# Antibody Fv substitutions against a HigA family antitoxin

Target, a HigA family addiction module antitoxin from Bacteroidota, possibly a single domain of it: MKQLKLNLWIIIKEETMAKRDVFPDHPGIILKEEFLDQLNIKPGTLAAAIGVSRDRISEIVKGKREITPDTALRLAAFFDMSPDFWMNLQNHYDLVMAERKFSVKVVRAIKLRSRSIIRPQVEQRA

Starting Fv, heavy and light variable domains: VH: QVQLQESGAELMKPGASVKLSCKTSGYTVFYGFMEWLKQRPGHGLEWVGEIQPLARYTKYNEKFKGRATFTADTSSNMAYMQLSSLTTEDSAIYYCARRVPALPYLFNYWGQGTSVTVSS VL: DIVMTQSPSSLSVSAGEKVTLSCKSSQSLFYSYRNTNALAWYQQKPGQAPKLLIYGASNRRSGVPDRFTGSGSGTDFTLTISSVQAEDLAVYYCQNNLTEPPTFGAGTKLELK

In silico complex, binder last:
Amino acid sequence: MKQLKLNLWIIIKEETMAKRDVFPDHPGIILKEEFLDQLNIKPGTLAAAIGVSRDRISEIVKGKREITPDTALRLAAFFDMSPDFWMNLQNHYDLVMAERKFSVKVVRAIKLRSRSIIRPQVEQRA
Amino acid sequence: QVQLQESGAELMKPGASVKLSCKTSGYTVFYGFMEWLKQRPGHGLEWVGEIQPLARYTKYNEKFKGRATFTADTSSNMAYMQLSSLTTEDSAIYYCARRVPALPYLFNYWGQGTSVTVSS
Amino acid sequence: DIVMTQSPSSLSVSAGEKVTLSCKSSQSLFYSYRNTNALAWYQQKPGQAPKLLIYGASNRRSGVPDRFTGSGSGTDFTLTISSVQAEDLAVYYCQNNLTEPPTFGAGTKLELK
Repeated sequence: MKQLKLNLWIIIKEETMAKRDVFPDHPGIILKEEFLDQLNIKPGTLAAAIGVSRDRISEIVKGKREITPDTALRLAAFFDMSPDFWMNLQNHYDLVMAERKFSVKVVRAIKLRSRSIIRPQVEQRA
Repeated sequence: QVQLQESGAELMKPGASVKLSCKTSGYTVFYGFMEWLKQRPGHGLEWVGEIQPLARYTKYNEKFKGRATFTADTSSNMAYMQLSSLTTEDSAIYYCARRVPALPYLFNYWGQGTSVTVSS
Repeated sequence: DIVMTQSPSSLSVSAGEKVTLSCKSSQSLFYSYRNTNALAWYQQKPGQAPKLLIYGASNRRSGVPDRFTGSGSGTDFTLTISSVQAEDLAVYYCQNNLTEPPTFGAGTKLELK
């Protein structure tokens, strides 16, 4: 039991090196790798099937173009899935990428102003 | 390359709860459907259920509903299955697996399996 | 739940022989939306997790040797191995992936004589 704990610590540290795998890929990379490649569907075939330009799908799978609600509805129909899948992928990607660039100082300043503004609520005073 | 690494073997008593883990690499747990399956000797494979963290989605086989609970920790790329009220019928190898998102219940990547033994 | 019935339960053959494994479902697995049969085959070697071999009844997954052929429709399906190799010794499972829950057959164990 005690030796297993030490080995688990070593394994856990090695697995920490894979934290880069938890950052989101662009939703278009997921469309390519987990959908198109798995089903042997070329981007041009998908574009024709859902009634959009080849450039739209090509740019999406290259990670250069977002998945809009219009595209999400079309993909959902084609793959028989909820359009929320695509919208949630895009939303998560956008938020994580924005957070990476967002200033900690701005966050701190907003929190301080919030405490100042919300603090005027009446406290119990004897 | 997608890889699934499961936690080690568990020896449990009836009535206890066990929590199994599945670490993914080469693909984030957040975007995938993580599947859980049970294999007893002589009984083949049973689907326990699935979780998709992005959609805040879980689904359980009715046989395990109320006893199985799926969770995920996307910051560590981990998925978990907790199984409560264990009986000797729960002694099995439990797999985590991934499915093709567009093709329901096609399990294209599998963990190595975790043996759970429940004995009095 | 759809019941999947496999036969035989085990099969002992010599290397190079042709084998045919049977899988029958209690309901049709035809999926009209995709015009395909929602039937998969898995191979499980001793001490290993299952591996997906065939999906849509007849589509080999990338990397699966040509000697593996899936066929059938509706309720009757077969997996054929045209010339059995030593590395093919495994238990083979068929699986319904049309309905929830997905269900598996009990398996056919392939052994070498």

The site combined helical and loop surfaces of the target. It covered parts of the stretch from Ala18 to Leu39 and of another from Ala77 to His92, both mixing polar and hydrophobic side chains. The starting Fv had no reliably placed pose.

All structures and binding effects here are model predictions, not experimental findings. Residues are numbered sequentially along each chain, and binder residues are labelled heavy or light. Each candidate was built on and compared with the working design, the best one up to that point.

## 1. Heavy L54M + P101T + N108H

Following heavy L54M + P101T + N108H, the Fv was predicted to bind less tightly. The candidate put a more flexible side chain in CDR-H2, and in CDR-H3 it removed a constraining proline and added an imidazole. Neither design had a dependable pose, so contacts could not explain the decline. The starting Fv remained the working design.

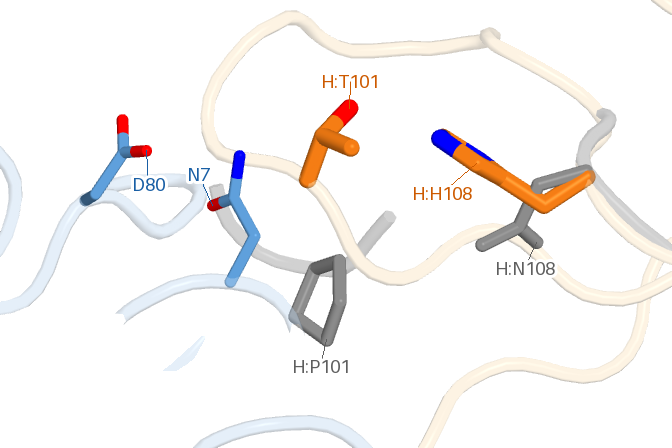
Heavy P101T + N108H near target Asn7 and Asp80, with the old binder laid onto the new pose, old side chains gray, new ones orange and target residues blue. Here and below, any dashes link polar atoms that lie close in one sampled model; the description keeps to bonds found in a majority of the models.

## 2. Heavy F33N + Y109F

For binding to the target, heavy F33N + Y109F was predicted to be detrimental. A CDR-H1 aromatic ring became a small amide, and a CDR-H3 tyrosine lost its hydroxyl. The pose stayed uncertain, leaving the cause unknown, and both substitutions were dropped.

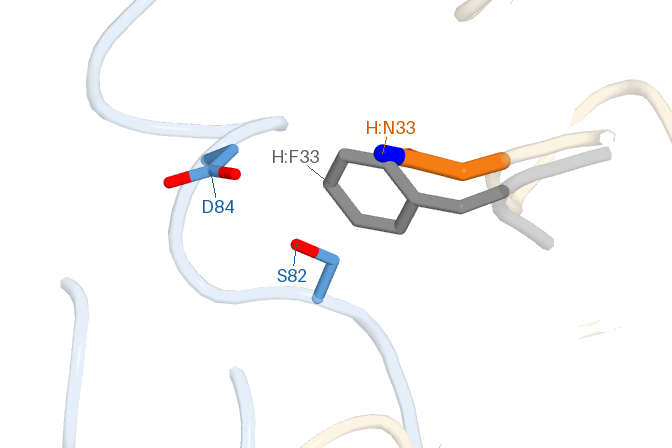
Heavy F33N near target Ser82 and Asp84, with the old binder laid onto the new pose.

## 3. Heavy L103G

Variant heavy L103G behaved in the model as a compromised binder. Glycine removed a hydrophobic side chain from CDR-H3 and allowed more backbone freedom. Either might have mattered, but there was no settled interface to inspect. The leucine was retained.

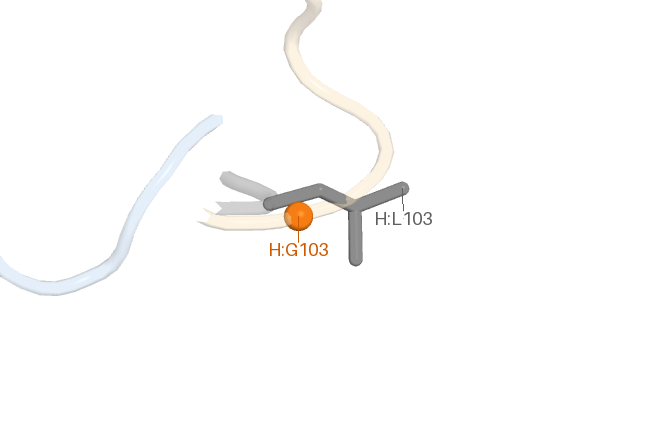
Heavy L103G, with the old binder laid onto the new pose and no target residue close enough to draw.

## 4. Heavy T28K + light R34N

As a result of heavy T28K + light R34N, predicted affinity decreased. The pair added a positive charge to CDR-H1 and removed one from CDR-L1. The complex remained too uncertain to show why this hurt, and neither substitution was kept.

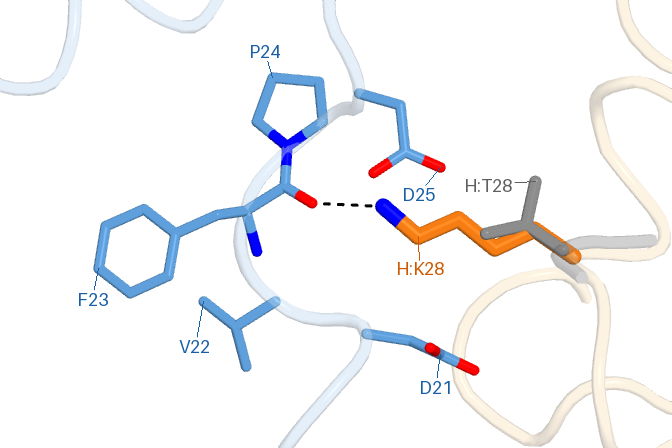
Heavy T28K beside target residues Asp21 through Asp25.

## 5. Light T36M

Following light T36M, the Fv was expected to bind about as tightly as the working design. The longer, less polar side chain in CDR-L1 still left the pose unresolved. The threonine stayed.

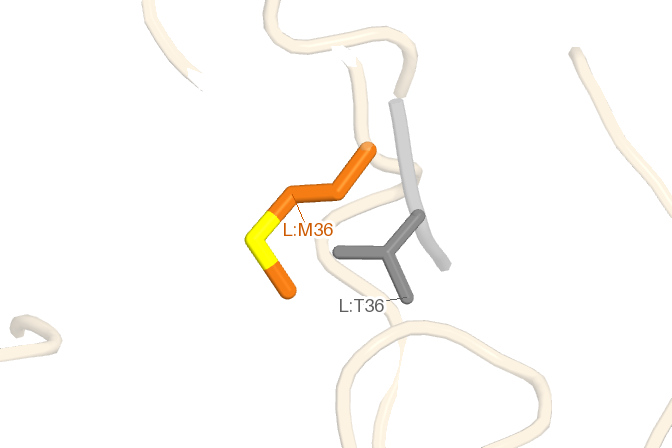
Light T36M, with no target residue close enough to draw.

## 6. Heavy F30L + L54F + V100I

For binding, heavy F30L + L54F + V100I was computed to be detrimental. These substitutions altered size and shape in all three heavy CDRs while keeping each position hydrophobic. No trustworthy contacts were available to separate their effects, so the starting Fv stood.

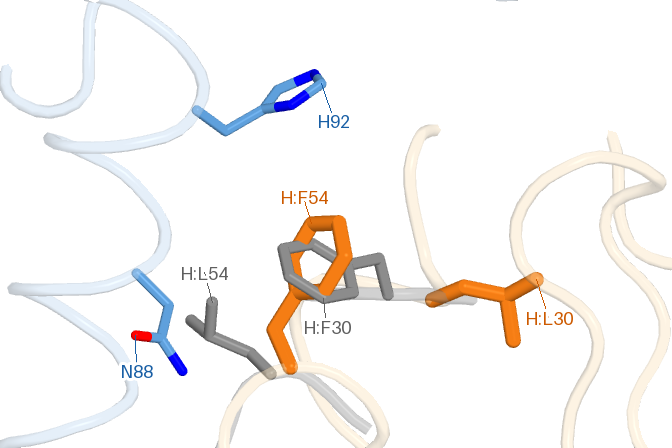
Heavy L54F + F30L near target Asn88 and His92, with the old binder laid onto the new pose.

## 7. Heavy Y31W

Variant heavy Y31W behaved as an improved binder in the prediction. With tyrosine at this CDR-H1 position the Fv had lacked a defined pose. With tryptophan it had one, and the indole lay against target Ile30, Glu34 and Leu89.

The broader ring probably covered the two hydrophobic residues and the aliphatic part of the glutamate well enough to anchor the loop. Because the substitution was made alone, the gain could be assigned to it. This candidate became the working design.

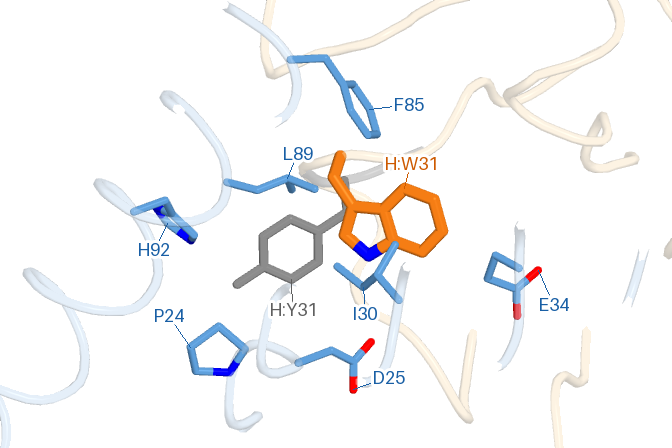
Heavy Y31W among target residues including Asp25, Ile30, Glu34 and Leu89.

## 8. Heavy V100I + light Y33H

As a result of heavy V100I + light Y33H, predicted affinity increased. In CDR-H3, heavy Ile100 only grazed target Glu34 and Gln38, as the valine had. In CDR-L1, light Tyr33 had rested on target Asp80, whereas the smaller histidine made no consistent contact.

These contacts did not account for the improvement, and neither substitution could be credited separately. Both were carried forward.

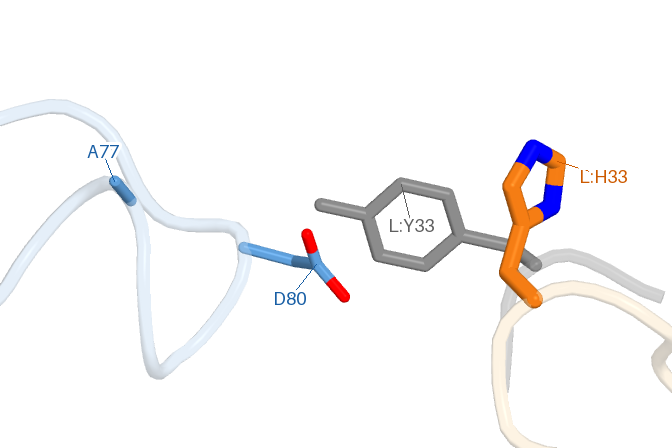
Light Y33H near target Ala77 and Asp80.

## 9. Heavy F30L + L54F + light R34N

Following heavy F30L + L54F + light R34N, the Fv was predicted to bind much less tightly. In the working design, heavy Phe30 lay against target His92, heavy Leu54 fitted against target Asn88 and Leu89, and light Arg34 hydrogen-bonded to the backbone of target Phe78. The candidate no longer had a reliable pose at all.

A lost ring at heavy 30, extra bulk at heavy 54 or a shorter side chain at light 34 could each have contributed. All three had also appeared in earlier unfavorable combinations, but never alone. None was kept.

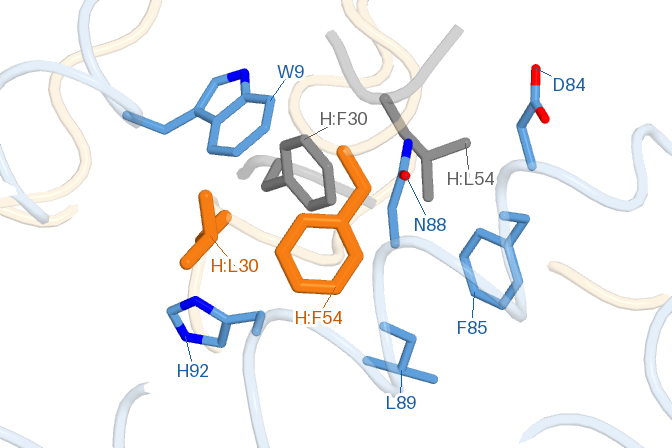
Heavy L54F + F30L with target residues including Phe85, Asn88, Leu89 and His92.

## 10. Heavy F30Y + A55L

For binding, heavy F30Y + A55L was predicted to be strongly beneficial. Heavy Tyr30 preserved the ring contact with target His92. In CDR-H2, heavy Ala55 had made no lasting contact, while leucine reached target Asp84 and Phe85. The pose shifted, heavy Phe33 came against target Phe85, and the backbone of heavy Leu54 gained a hydrogen bond to target Asn88.

Fuller hydrophobic coverage of target Phe85 was a plausible reason for the gain, although the leucine was not tested without the tyrosine. The pair entered the working design.

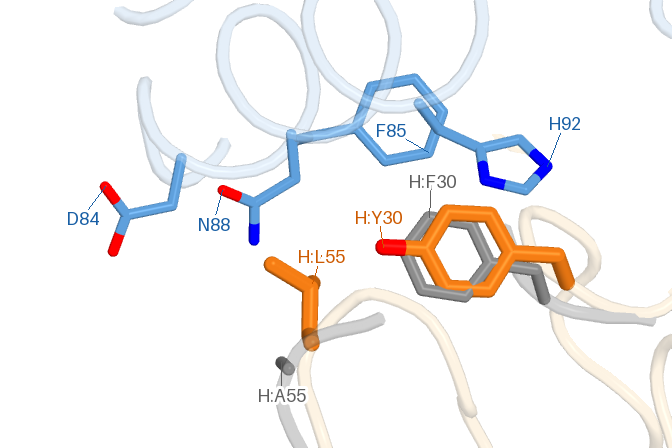
Heavy A55L + F30Y beside target Asp84, Phe85, Asn88 and His92.

## 11. Heavy Y27K + T28N + light R34F

Variant heavy Y27K + T28N + light R34F behaved in the model as an improved binder. Heavy Tyr27 had no persistent contact, but lysine formed a salt bridge with target Glu34. Heavy Thr28 had leaned on target Val22 and Pro24. Asparagine kept the valine contact and hydrogen-bonded to target Asp25 and the backbone of target Phe23. Light Phe34 gave up the arginine's hydrogen bond to the target Phe78 backbone and instead packed against target Phe79.

Nearby, heavy Tyr30 gained contact with target Pro24 and a hydrogen bond to the target Asp25 backbone, and heavy Trp31 also bonded to that aspartate. The heavy Arg98 salt bridge to target Glu34 disappeared, as did the contacts of heavy Trp31 with target Phe85 and heavy Phe33 with target Met81.

The polar network along the target loop, perhaps helped by the new aromatic pairing, apparently outweighed those losses. All three substitutions were carried forward, with their individual shares unknown.

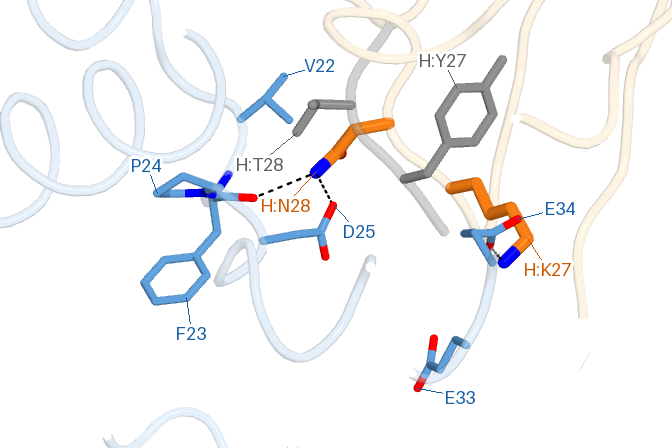
Heavy T28N + Y27K with target Val22 through Asp25, Glu33 and Glu34.

## 12. Heavy W31K + light R61T

As a result of heavy W31K + light R61T, predicted affinity fell sharply. Heavy Lys31 formed a salt bridge with target Asp25 in place of the tryptophan's hydrogen bond, but abandoned the packing on target Ile30, Glu34 and Leu89. In CDR-L2, light Thr61 lost the arginine's hydrogen bond to target Gln38.

Heavy Asn28 also lost its bond to target Asp25, and heavy Leu54 lost its target Phe85 contact and Asn88 hydrogen bond. New packing of heavy Leu54 on target His92 and heavy Leu55 on target Asn88 did not compensate. A charge pair seemed a poor replacement for the indole's broad surface, though the light substitution complicated that reading. The working design was unchanged.

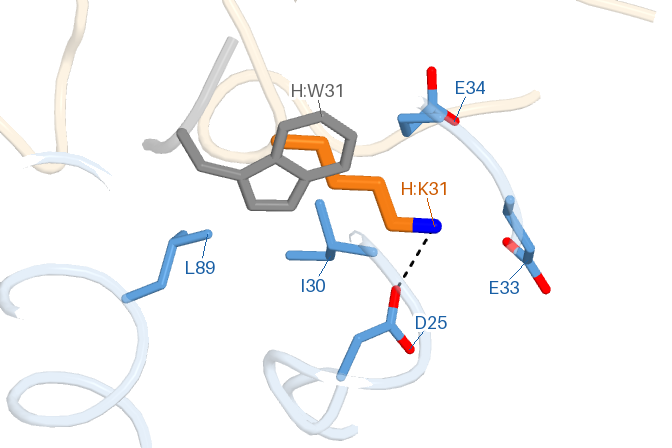
Heavy W31K with target Asp25, Ile30, Glu33, Glu34 and Leu89.

## 13. Heavy N28L

Following heavy N28L, the Fv was expected to bind less tightly. Leucine packed on target Val22 and Pro24 but could not reproduce the amide's hydrogen bonds to target Phe23 and Asp25. The heavy Lys27 salt bridge vanished too, along with the bonds from heavy Tyr30 and Trp31 to target Asp25.

That spread of losses from one substitution suggested that the asparagine helped align CDR-H1 against the target loop. It was retained.

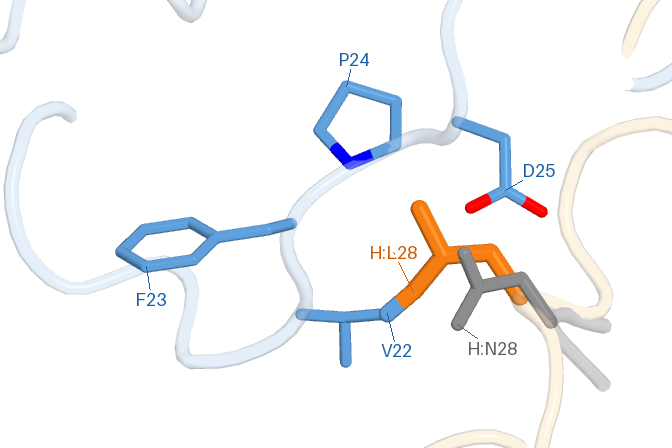
Heavy N28L beside target Val22, Phe23, Pro24 and Asp25.

## 14. Heavy P101K + light R61K

For binding, heavy P101K + light R61K was computed to be strongly detrimental. Heavy Lys101 kept the proline's contacts with target Glu34 and Phe35 and added a salt bridge to the glutamate. Light Lys61 only brushed target Gln38, where arginine had hydrogen-bonded. In CDR-H1, heavy Asn28 lost its hydrogen bonds and heavy Tyr30 left target Pro24.

The proline may have held CDR-H3 in a shape that let the other loops seat properly, but it was not replaced in isolation. Both substitutions were discarded.

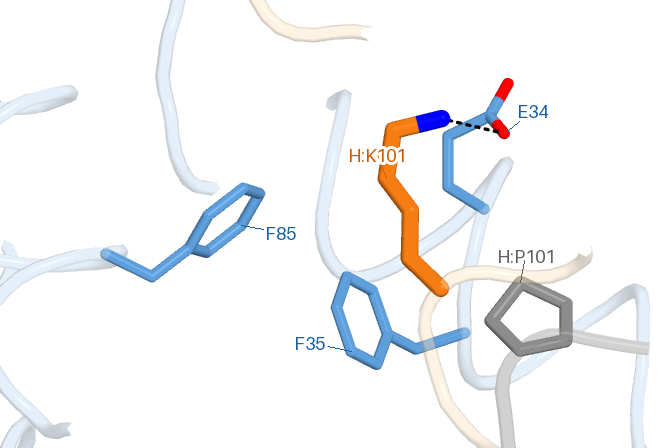
Heavy P101K with target Glu34, Phe35 and Phe85.

## 15. Heavy F33L

Variant heavy F33L behaved as a compromised binder in the prediction. The phenylalanine had packed against target Phe85, whereas leucine made no stable contact, and heavy Leu55 lost its hold on the same residue. Hydrophobicity alone was apparently insufficient, with the ring's reach and flat face probably supporting the whole cluster. The phenylalanine stayed.

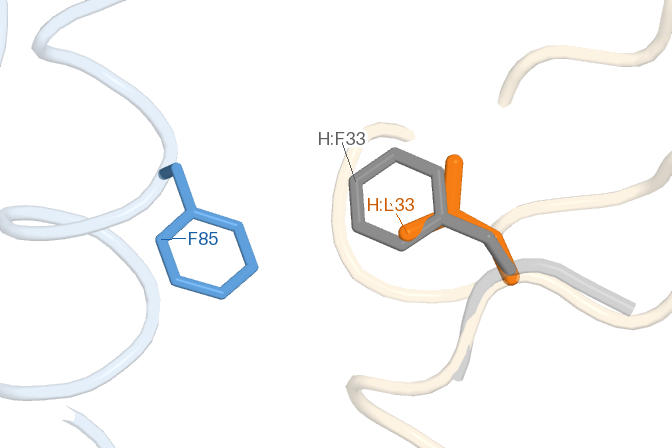
Heavy F33L beside target Phe85.

## 16. Light R61A

As a result of light R61A, predicted affinity roughly held. Alanine removed the hydrogen bond to target Gln38, and heavy Ile100 lost contact with that residue, so these interactions seemed to contribute little.

By inference, the large declines in candidates 12 and 14 owed more to heavy W31K and P101K than to losing this arginine. The working design was left as it was.

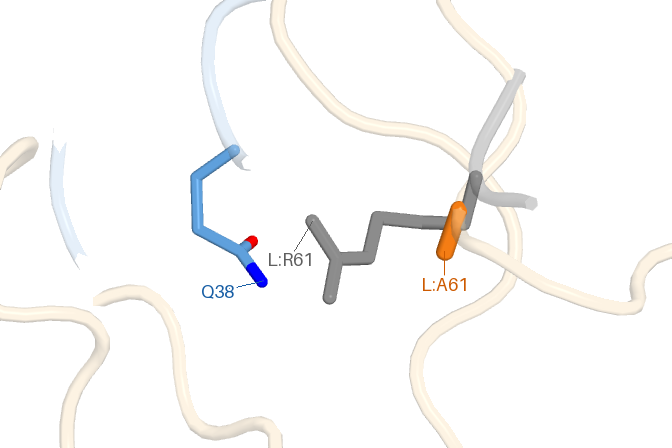
Light R61A near target Gln38.

## The final design

The best design overall was candidate 11: VH: QVQLQESGAELMKPGASVKLSCKTSGKNVYWGFMEWLKQRPGHGLEWVGEIQPLLRYTKYNEKFKGRATFTADTSSNMAYMQLSSLTTEDSAIYYCARRIPALPYLFNYWGQGTSVTVSS VL: DIVMTQSPSSLSVSAGEKVTLSCKSSQSLFYSHFNTNALAWYQQKPGQAPKLLIYGASNRRSGVPDRFTGSGSGTDFTLTISSVQAEDLAVYYCQNNLTEPPTFGAGTKLELK

It carried heavy Y27K + T28N + F30Y + Y31W + A55L + V100I and light Y33H + R34F. It had a confidently modelled interface and was predicted to bind far better than the starting Fv. In this complex light His33 did engage the target, packing on Asp80 and hydrogen-bonding to the backbone of Ala77 and Phe78.

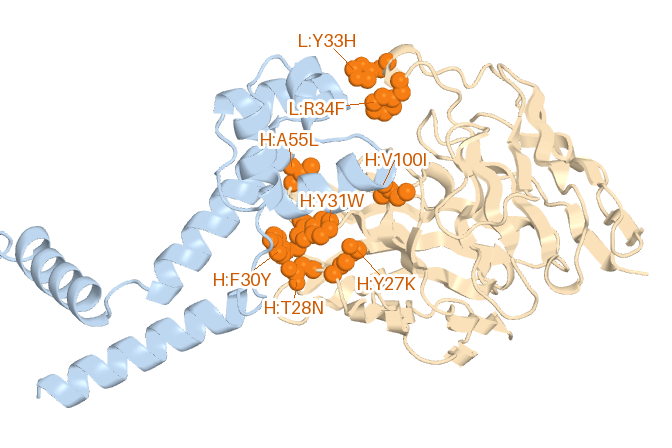
The final complex, with the target pale blue, the binder pale orange and side chains that differ from the start shown as orange spheres.

## What this target wants from a binder

The predictions favored an interface centered on CDR-H1. Single substitutions supported tryptophan at heavy 31 over target Ile30, Glu34 and Leu89, a hydrogen-bonding asparagine at heavy 28 against target Phe23 and Asp25, and an aromatic ring at heavy 33 on target Phe85.

Evidence from combinations favored lysine at heavy 27 for target Glu34, tyrosine at heavy 30 for target Pro24 and His92, leucines at heavy 54 and 55 along the helix bearing target Phe85, and phenylalanine at light 34 for target Phe79. In CDR-H3, heavy Pro101, Ala102 and Leu103 offered a nonpolar surface to target Phe35 and Leu39, and candidates that replaced the proline or leucine fared worse. Light 61 tolerated alanine despite its contact with target Gln38.

The predictions argued against trading the heavy 28 amide for a hydrophobic group, shrinking the heavy 33 ring, or putting lysine in place of heavy Trp31 or Pro101. On this surface, a new salt bridge looked worthwhile only when the surrounding packing and the CDR-H1 hydrogen bonds were largely preserved.